The target was a pentapeptide repeat-containing protein from Methanocorpusculaceae.

Target sequence: MNAHRLFFQAVESSDYTEWNRWYTKYLRESDEGIMILLGQDFTGMDLSGACLRNFDLTAAVFAGASLAGADLCGAVIDEANFSGAVLTSANLSGVFAAFAVFHEADISLANLSGGDFTGADFTSANLRRCYAQRAVFTNADFRNADLCGVYARLADCEGADFSGADRFGAVFS

Starting binder sequence: MDIEKMTLEEMKSLILKFSENPSKESSDIADEIVKVANEKFTVEERSGVLKARRLHAVLYREKKAQ

Folding the sequences together gives this model.
């Protein structure tokens, strides 16, 4: 079985049923990711509902892509570009996302808990009702972001810029 | 310290050394190293520096939790 071929066949068809079934089984038998996709271009693609657990997506481009409901738990998305992407209800728990770009992304209802978002750009992003318990947002840029209803107890926001952000109903530290 | 003059191997080695006793100061330095590497090198060239920074971040969070 060639995992890259199977995954990109799913990307081409926007149907992740076979990929998710196969990869979920693989992960039960191994806790090591096998998908290293540095700088991969997914601009405008539909990855909704895809299992991307433990992928290395360093500097990958998801500009305008849909990742609604996708599972990126434990993935490396350092420096990845999600500008304008749809990540509604995505699972980003435990990700490494240092310096990732979420400019104007829709991340509403996503799970960010325990993720490392050091220096990430959330400018003008929609984070309404995210779960962000224990997330690291050190030096993150939240200018003009919508943070209404975010649940971020025990999050580290040292150095974060909230200028123009809407935090109505949000819970921090 | 002049991070702009460091090689990739020096950057990686320094972050790994910090991981032996991570601190707020070493976290700030590691983040600055990654920023400089991002401006000077391709993602393939600097991936080892990023991996070292991720290890440091995990160990620092574990130390703070104790």

All structures and effects on binding described here were computed with a structure prediction model, and none was measured.

## Design 1: E9K and V58R

The edits E9K and V58R together ranked far worse than the starting binder, which served as the reference. E9, in the binder's first helix, had made no lasting contact with the target, whereas V58, in the third helix, had rested against target F96. The edited binder could not be placed reliably on the target. A long, charged arginine may be a poor substitute for a compact hydrophobic group beside this ring, although the two edits were not separated.

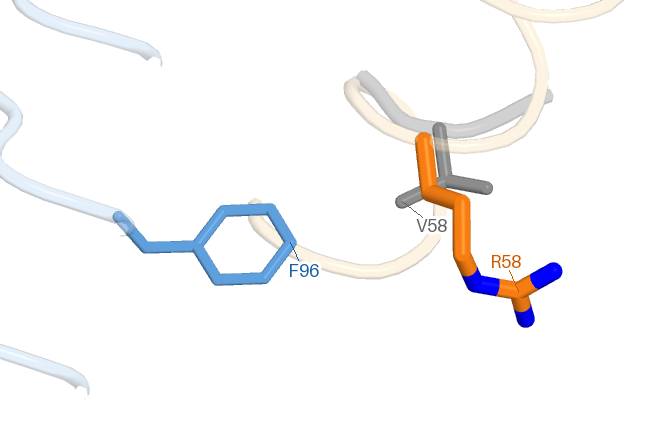
Close-up of V58R near target F96, with the old side chain in gray, the new one in orange and target residues in blue. Each close-up shows one of several predicted models, with close polar atoms joined by dashes; the text goes by what most predictions agree on, which may be fewer bonds.

## Design 2: K24Y

K24Y was predicted to diminish binding. In the reference, K24 in the binder's second helix formed a salt bridge with target E158. With tyrosine there, the binder's placement became uncertain. Tyrosine can donate a hydrogen bond but carries no positive charge, so loss of the ion pair was a likely cause.

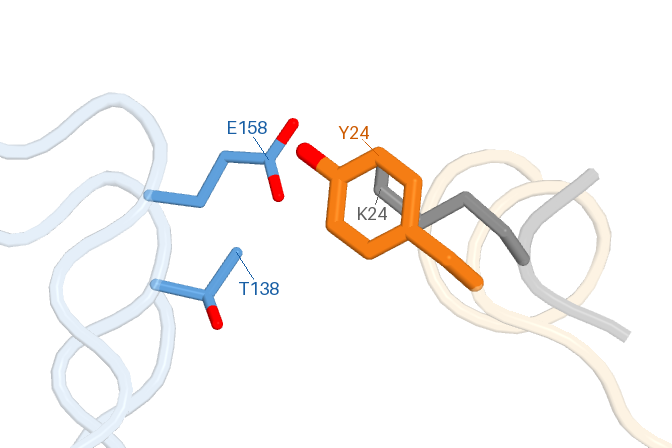
Close-up of K24Y with target T138 and E158.

## Design 3: R46F

With R46F, the design was far inferior by the score. R46, in the third helix, had formed a salt bridge with target E79, and the model found no dependable binding arrangement after its replacement. Phenylalanine offers neither charge nor hydrogen bond donors to a carboxylate, which probably accounted for the decline.

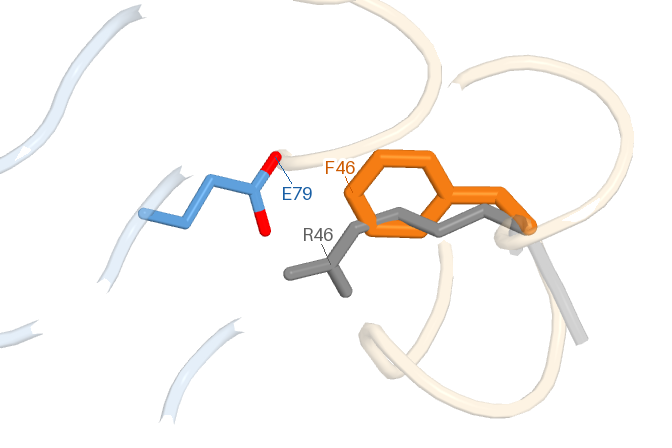
Close-up of R46F beside target E79, with the variant laid onto the earlier design's pose.

## Design 4: D28E and S47Y

The combination of D28E and S47Y was predicted to bind better. Neither aspartate nor glutamate at binder position 28, in the second helix, engaged the target consistently. S47, in the third helix, had also lacked a partner, but Y47 lay against target L38 and D56 and formed a hydrogen bond with D56. Elsewhere, binder N38 lost its packing against target E79, and binder V43 its contact with target T58.

Tyrosine suits such a mixed surface because its ring can cover nonpolar atoms while its hydroxyl serves a polar neighbor. The contacts pointed to S47Y as the likelier contributor, but it was not tested alone. Both edits were carried into the new reference.

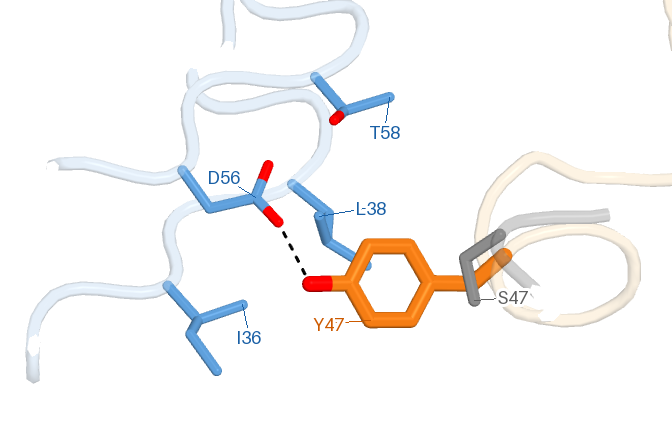
Close-up of S47Y with target I36, L38, D56 and T58.

## Design 5: K24Q and R46N

Pairing K24Q with R46N was predicted to diminish binding greatly. The edits removed the positive partners of target E158 and E79, respectively, and the resulting complex was too uncertain to interpret. Neutral amides can form hydrogen bonds with carboxylates, but they apparently could not stand in for both salt bridges at once.

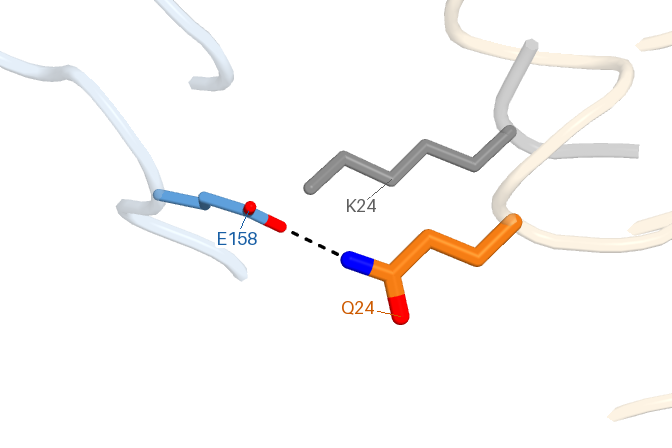
Close-up of K24Q with target E158.

## Design 6: K35R and R46V

The design carrying K35R and R46V ranked far below the reference. K35, in the second helix, had lain against target F99, and R46 had paired with target E79. No trustworthy placement emerged for the variant. K35R preserved a long, positive side chain, whereas R46V removed one, so the latter was the more plausible cause, though the effect of K35R remained unknown.

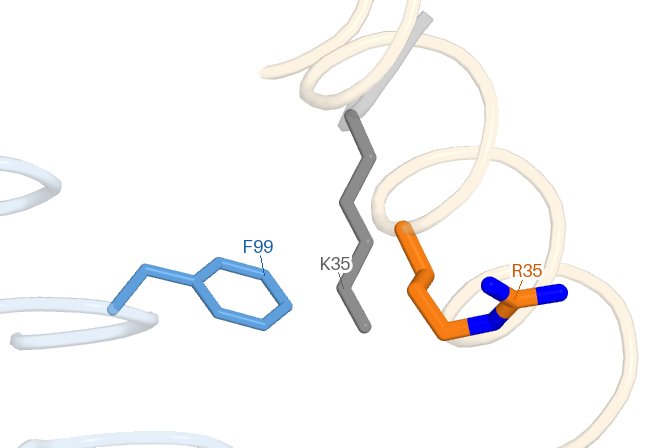
Close-up of K35R with target F99.

## Design 7: R46T

R46T alone was predicted to bind much worse. The salt bridge with target E79 disappeared, and the short threonine found no stable partner. The change extended along the interface: binder R54 and K64 lost salt bridges with target D78 and D156, respectively, and binder E28 came near the similarly charged target E158. Aromatic, aliphatic and neutral polar replacements of R46 had now all accompanied large declines, suggesting that its reach and charge helped hold the whole binder in position.

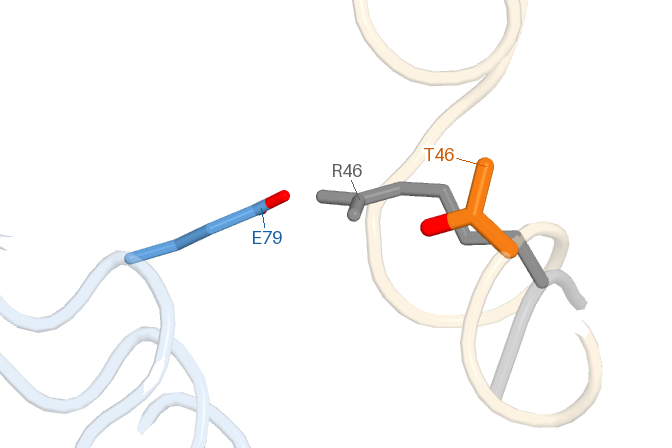
Close-up of R46T with target E79.

## Design 8: K24H and L50F

K24H together with L50F was far inferior by the score. H24 still reached target E158, but through a hydrogen bond in place of the salt bridge. In the third helix, L50 had rested against target E79, and the larger F50 touched both D78 and E79. Histidine is mostly uncharged at neutral pH, and a phenyl ring may crowd acidic groups or shield them from water. Either edit could therefore have been costly despite the broader contact.

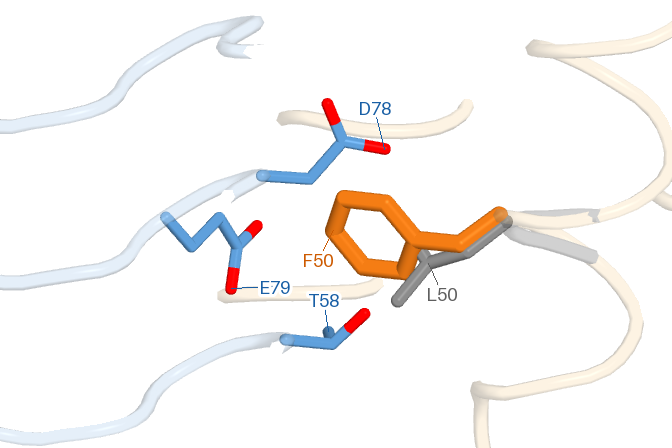
Close-up of L50F with target T58, D78 and E79.

## Design 9: E20K and V43P

E20K and V43P were jointly predicted to diminish binding sharply. E20, in the first helix, had no persistent target contact, while V43, near the start of the third, touched target A59. The model could not settle on a position for the edited binder. Proline may have altered the local backbone or the fit against A59, but an effect of the charge reversal at position 20 could not be excluded.

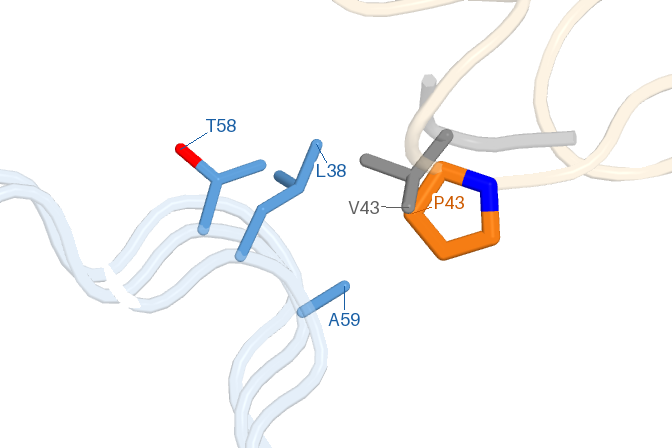
Close-up of V43P with target L38, T58 and A59.

## Design 10: L50M and R53Y

The edits L50M and R53Y ranked worse than the reference. M50 touched target D78 as well as E79, and binder V43 regained contact with target T58. R53, in the third helix, had formed a salt bridge with target D116 and a hydrogen bond with target T118; Y53 made neither and leaned against target A98 instead. The added packing seemingly did not repay the lost polar interactions, although L50M may have carried its own cost.

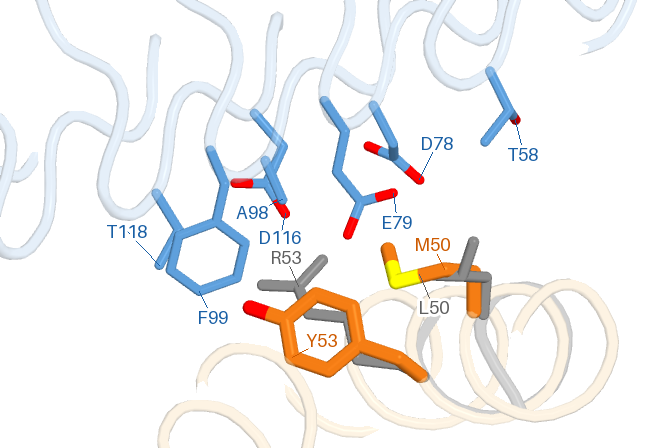
Close-up of R53Y and L50M with target T58, D78, E79, A98, F99, D116 and T118.

## Design 11: D31N and V43I

Introducing D31N and V43I was predicted to boost binding. Binder position 31, in the second helix, lay against target F99 both before and after the edit. V43 had touched only target A59, whereas I43 also reached target L38 and T58. The extra carbon of isoleucine plausibly filled this largely nonpolar patch more completely, and a neutral amide may sit more comfortably than a carboxylate beside an aromatic ring. Their separate contributions were unresolved, and both edits entered the reference.

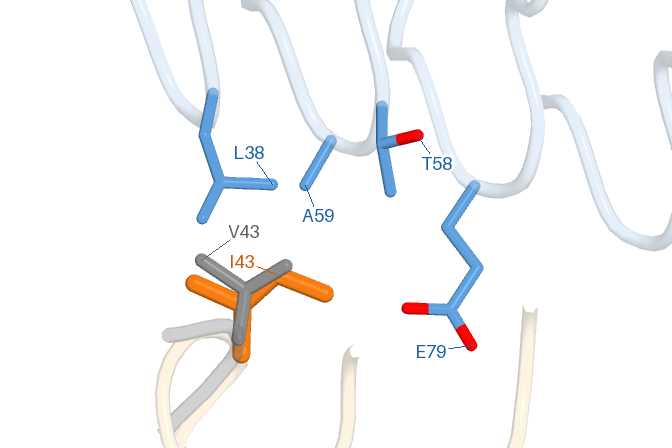
Close-up of V43I with target L38, T58, A59 and E79.

## Design 12: N31H

The single edit N31H ranked far worse. H31 retained the contact with target F99 and added one with target N139, but binder R61, in the third helix, lost its hydrogen bond to the backbone of target R134. The local contacts did not explain so large a decline. Possibly the ring, bulkier than aspartate or asparagine, shifted the binder enough to disturb interactions elsewhere.

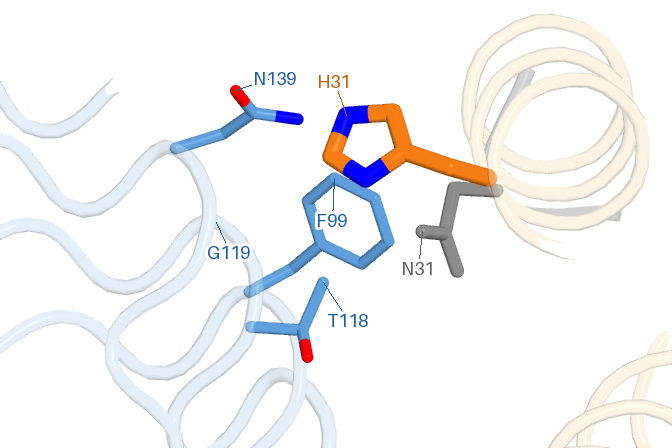
Close-up of N31H with target F99, T118, G119 and N139.

## Design 13: L50Q and R53S

A binder with L50Q and R53S was predicted to bind far worse, and its position on the target was poorly defined. L50 had lain against target E79, while R53 had engaged target D116 and T118. Serine lacks both the length and the charge of arginine, so the result was consistent with a need for R53, as in design 10. In both cases, however, L50 had changed too.

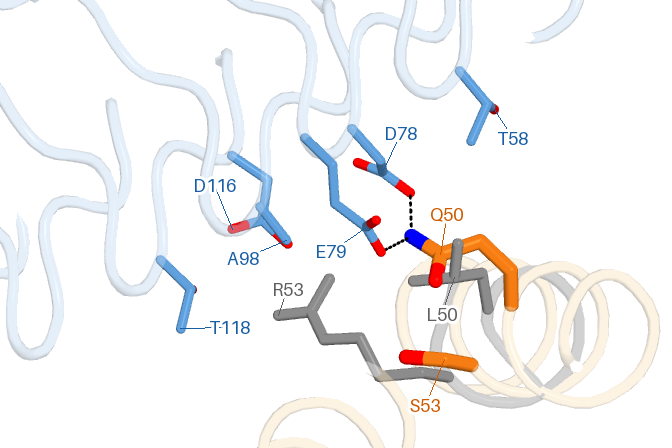
Close-up of L50Q and R53S with target T58, D78, E79, A98, D116 and T118.

## Design 14: V34Y and A57H

V34Y combined with A57H was inferior by the score. V34, in the second helix, had contacted target F99; Y34 spread over target D78, E79, A98 and F99 and formed a hydrogen bond with E79. A57, in the third helix, had only grazed target D116, whereas H57 met target F96, D116 and V136.

These gains came with losses: binder Y47 separated from target T58, binder L50 from target E79, and binder K64 from its salt bridge with target D156. The larger side chains may have propped the binder away from its established contacts.

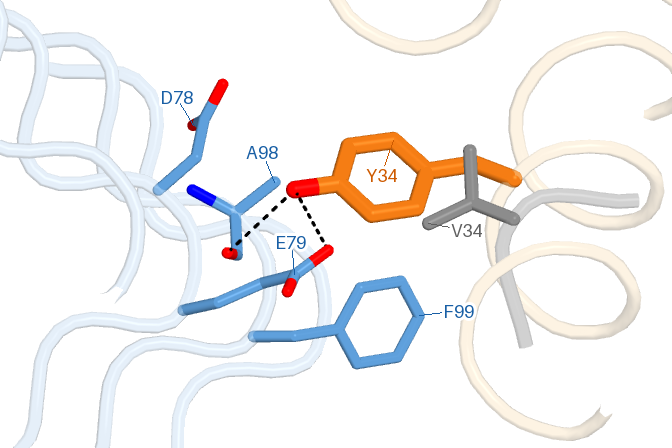
Close-up of V34Y with target D78, E79, A98 and F99.

## Design 15: N38K

N38K was superior by the score. In the reference, binder N38 in the second helix formed a hydrogen bond with target E79, and K38 lay against the same residue instead. No new salt bridge was seen, so the contacts alone did not account for the gain. A positive charge near target D78 and E79 may have supplied a more diffuse attraction. This design became the reference.

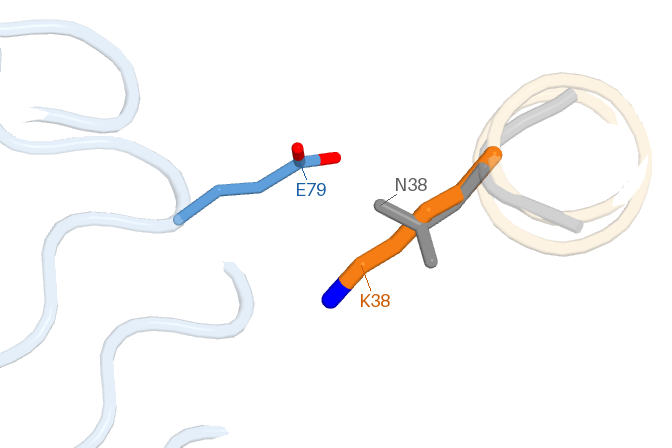
Close-up of N38K with target E79.

## Design 16: K35M and R54E

K35M and R54E together were predicted to bind worse. M35 preserved the contact with target F99. R54, in the third helix, had rested against target V76 and F96; E54 kept only the F96 contact and brought a negative charge close to target D78. Binder K51 gained a salt bridge with target D56, yet repulsion and reduced packing at position 54 probably outweighed it. K35M was not assessed separately.

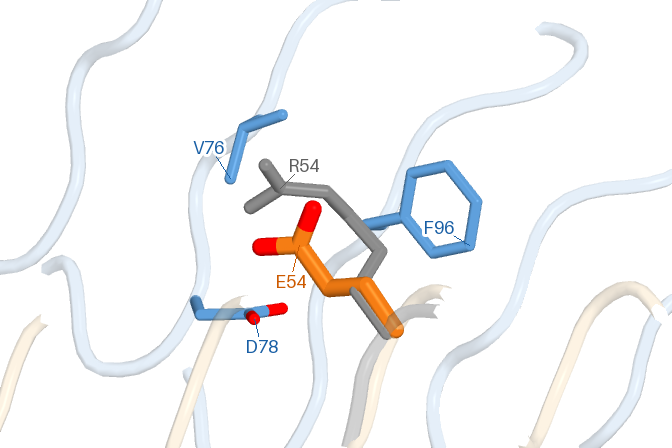
Close-up of R54E with target V76, D78 and F96.

## Design 17: L50E

L50E was predicted to diminish binding severely. It replaced the leucine lying against target E79 with a carboxylate close to both D78 and E79, making repulsion a likely explanation. The surrounding contacts also rearranged. Binder R53 gained a salt bridge with target D78 but lost its hydrogen bond with target T118, and binder R54 gained a hydrogen bond with target T58. Binder V34 and Y47 lost contact with target F99 and T58, respectively.

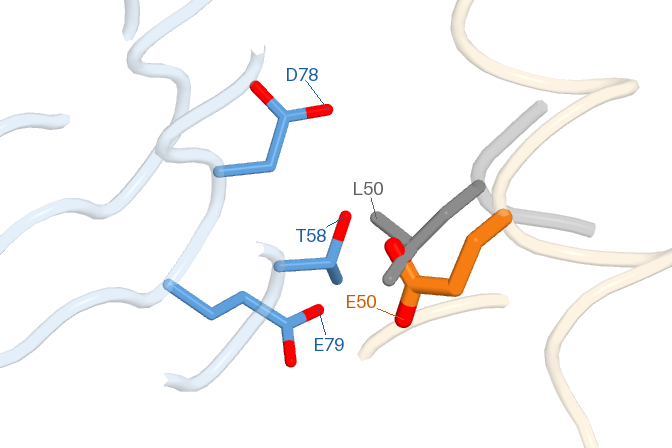
Close-up of L50E with target T58, D78 and E79.

## Design 18: R54I and K64S

The edits R54I and K64S ranked far worse than the reference. I54 touched target V76 and F96, as arginine had. K64, late in the third helix, had only brushed target D156, and S64 made no sustained contact. Binder R53 gained a salt bridge with target D78 and lost its hydrogen bond with target T118. Binder R61 lost its backbone hydrogen bond with target R134 and gained one with target G94, while binder A57 came against target F96.

Both edits removed positive charge near acidic target residues. As in design 16, this suggested that R54 supplied useful charge in addition to packing, although neither design isolated it.

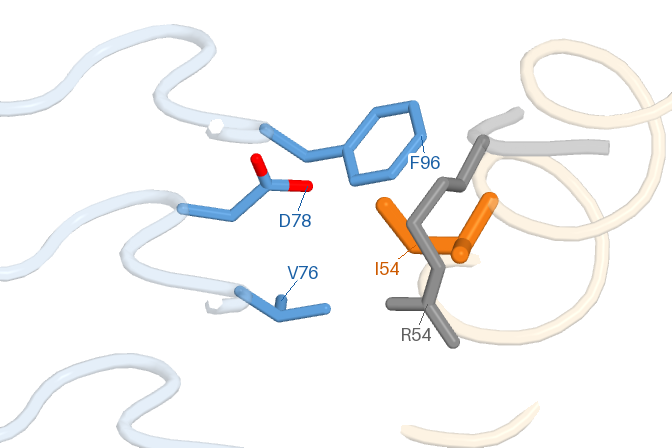
Close-up of R54I with target V76, D78 and F96.

## Final design and target preferences

The best binder was design 15, which carried D28E, D31N, N38K, V43I and S47Y. It ranked far better than the starting binder, and its interface was predicted with confidence.

Final binder sequence: MDIEKMTLEEMKSLILKFSENPSKESSEIANEIVKVAKEKFTIEERYGVLKARRLHAVLYREKKAQ

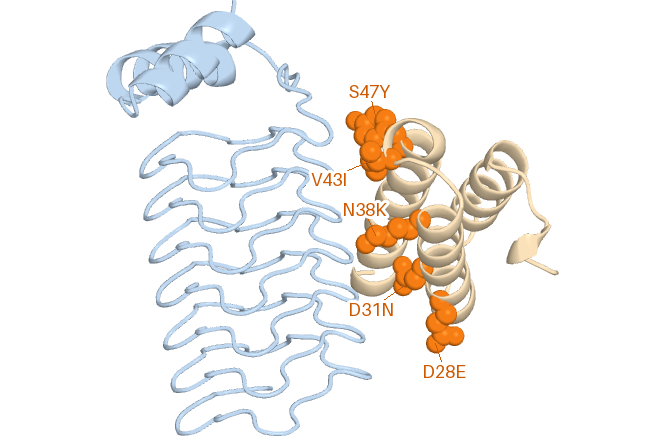
The final complex, with the target in pale blue, the binder in pale orange and side chains that differ from the start as orange spheres.

The predictions favored long, positive binder side chains opposite the target's acidic loops. Single edits supported R46 and K38 at target E79, and K24 at target E158. Evidence for R53 at target D116 and T118, and for R54 across target V76 and F96 near D78, came only from paired edits. Binder R61 added hydrogen bonds to the backbone of target G114 and R134, but was never varied.

Added bulk was favored at binder I43 and Y47, each introduced with another edit. Together they covered target L38, T58 and A59, and the tyrosine formed a hydrogen bond with target D56. Elsewhere the preferred design kept modest, uncharged side chains: N31 and V34, alongside the longer K35, at target F99; L50 at target E79; and V58 at target F96.

The predictions argued against removing the binder's salt bridges, placing acidic residues near target D78 and E79, and introducing rings at binder position 31 or, less certainly, at 34, 50 and 57. Additional contacts tended to be unrewarded when established polar interactions were lost with them.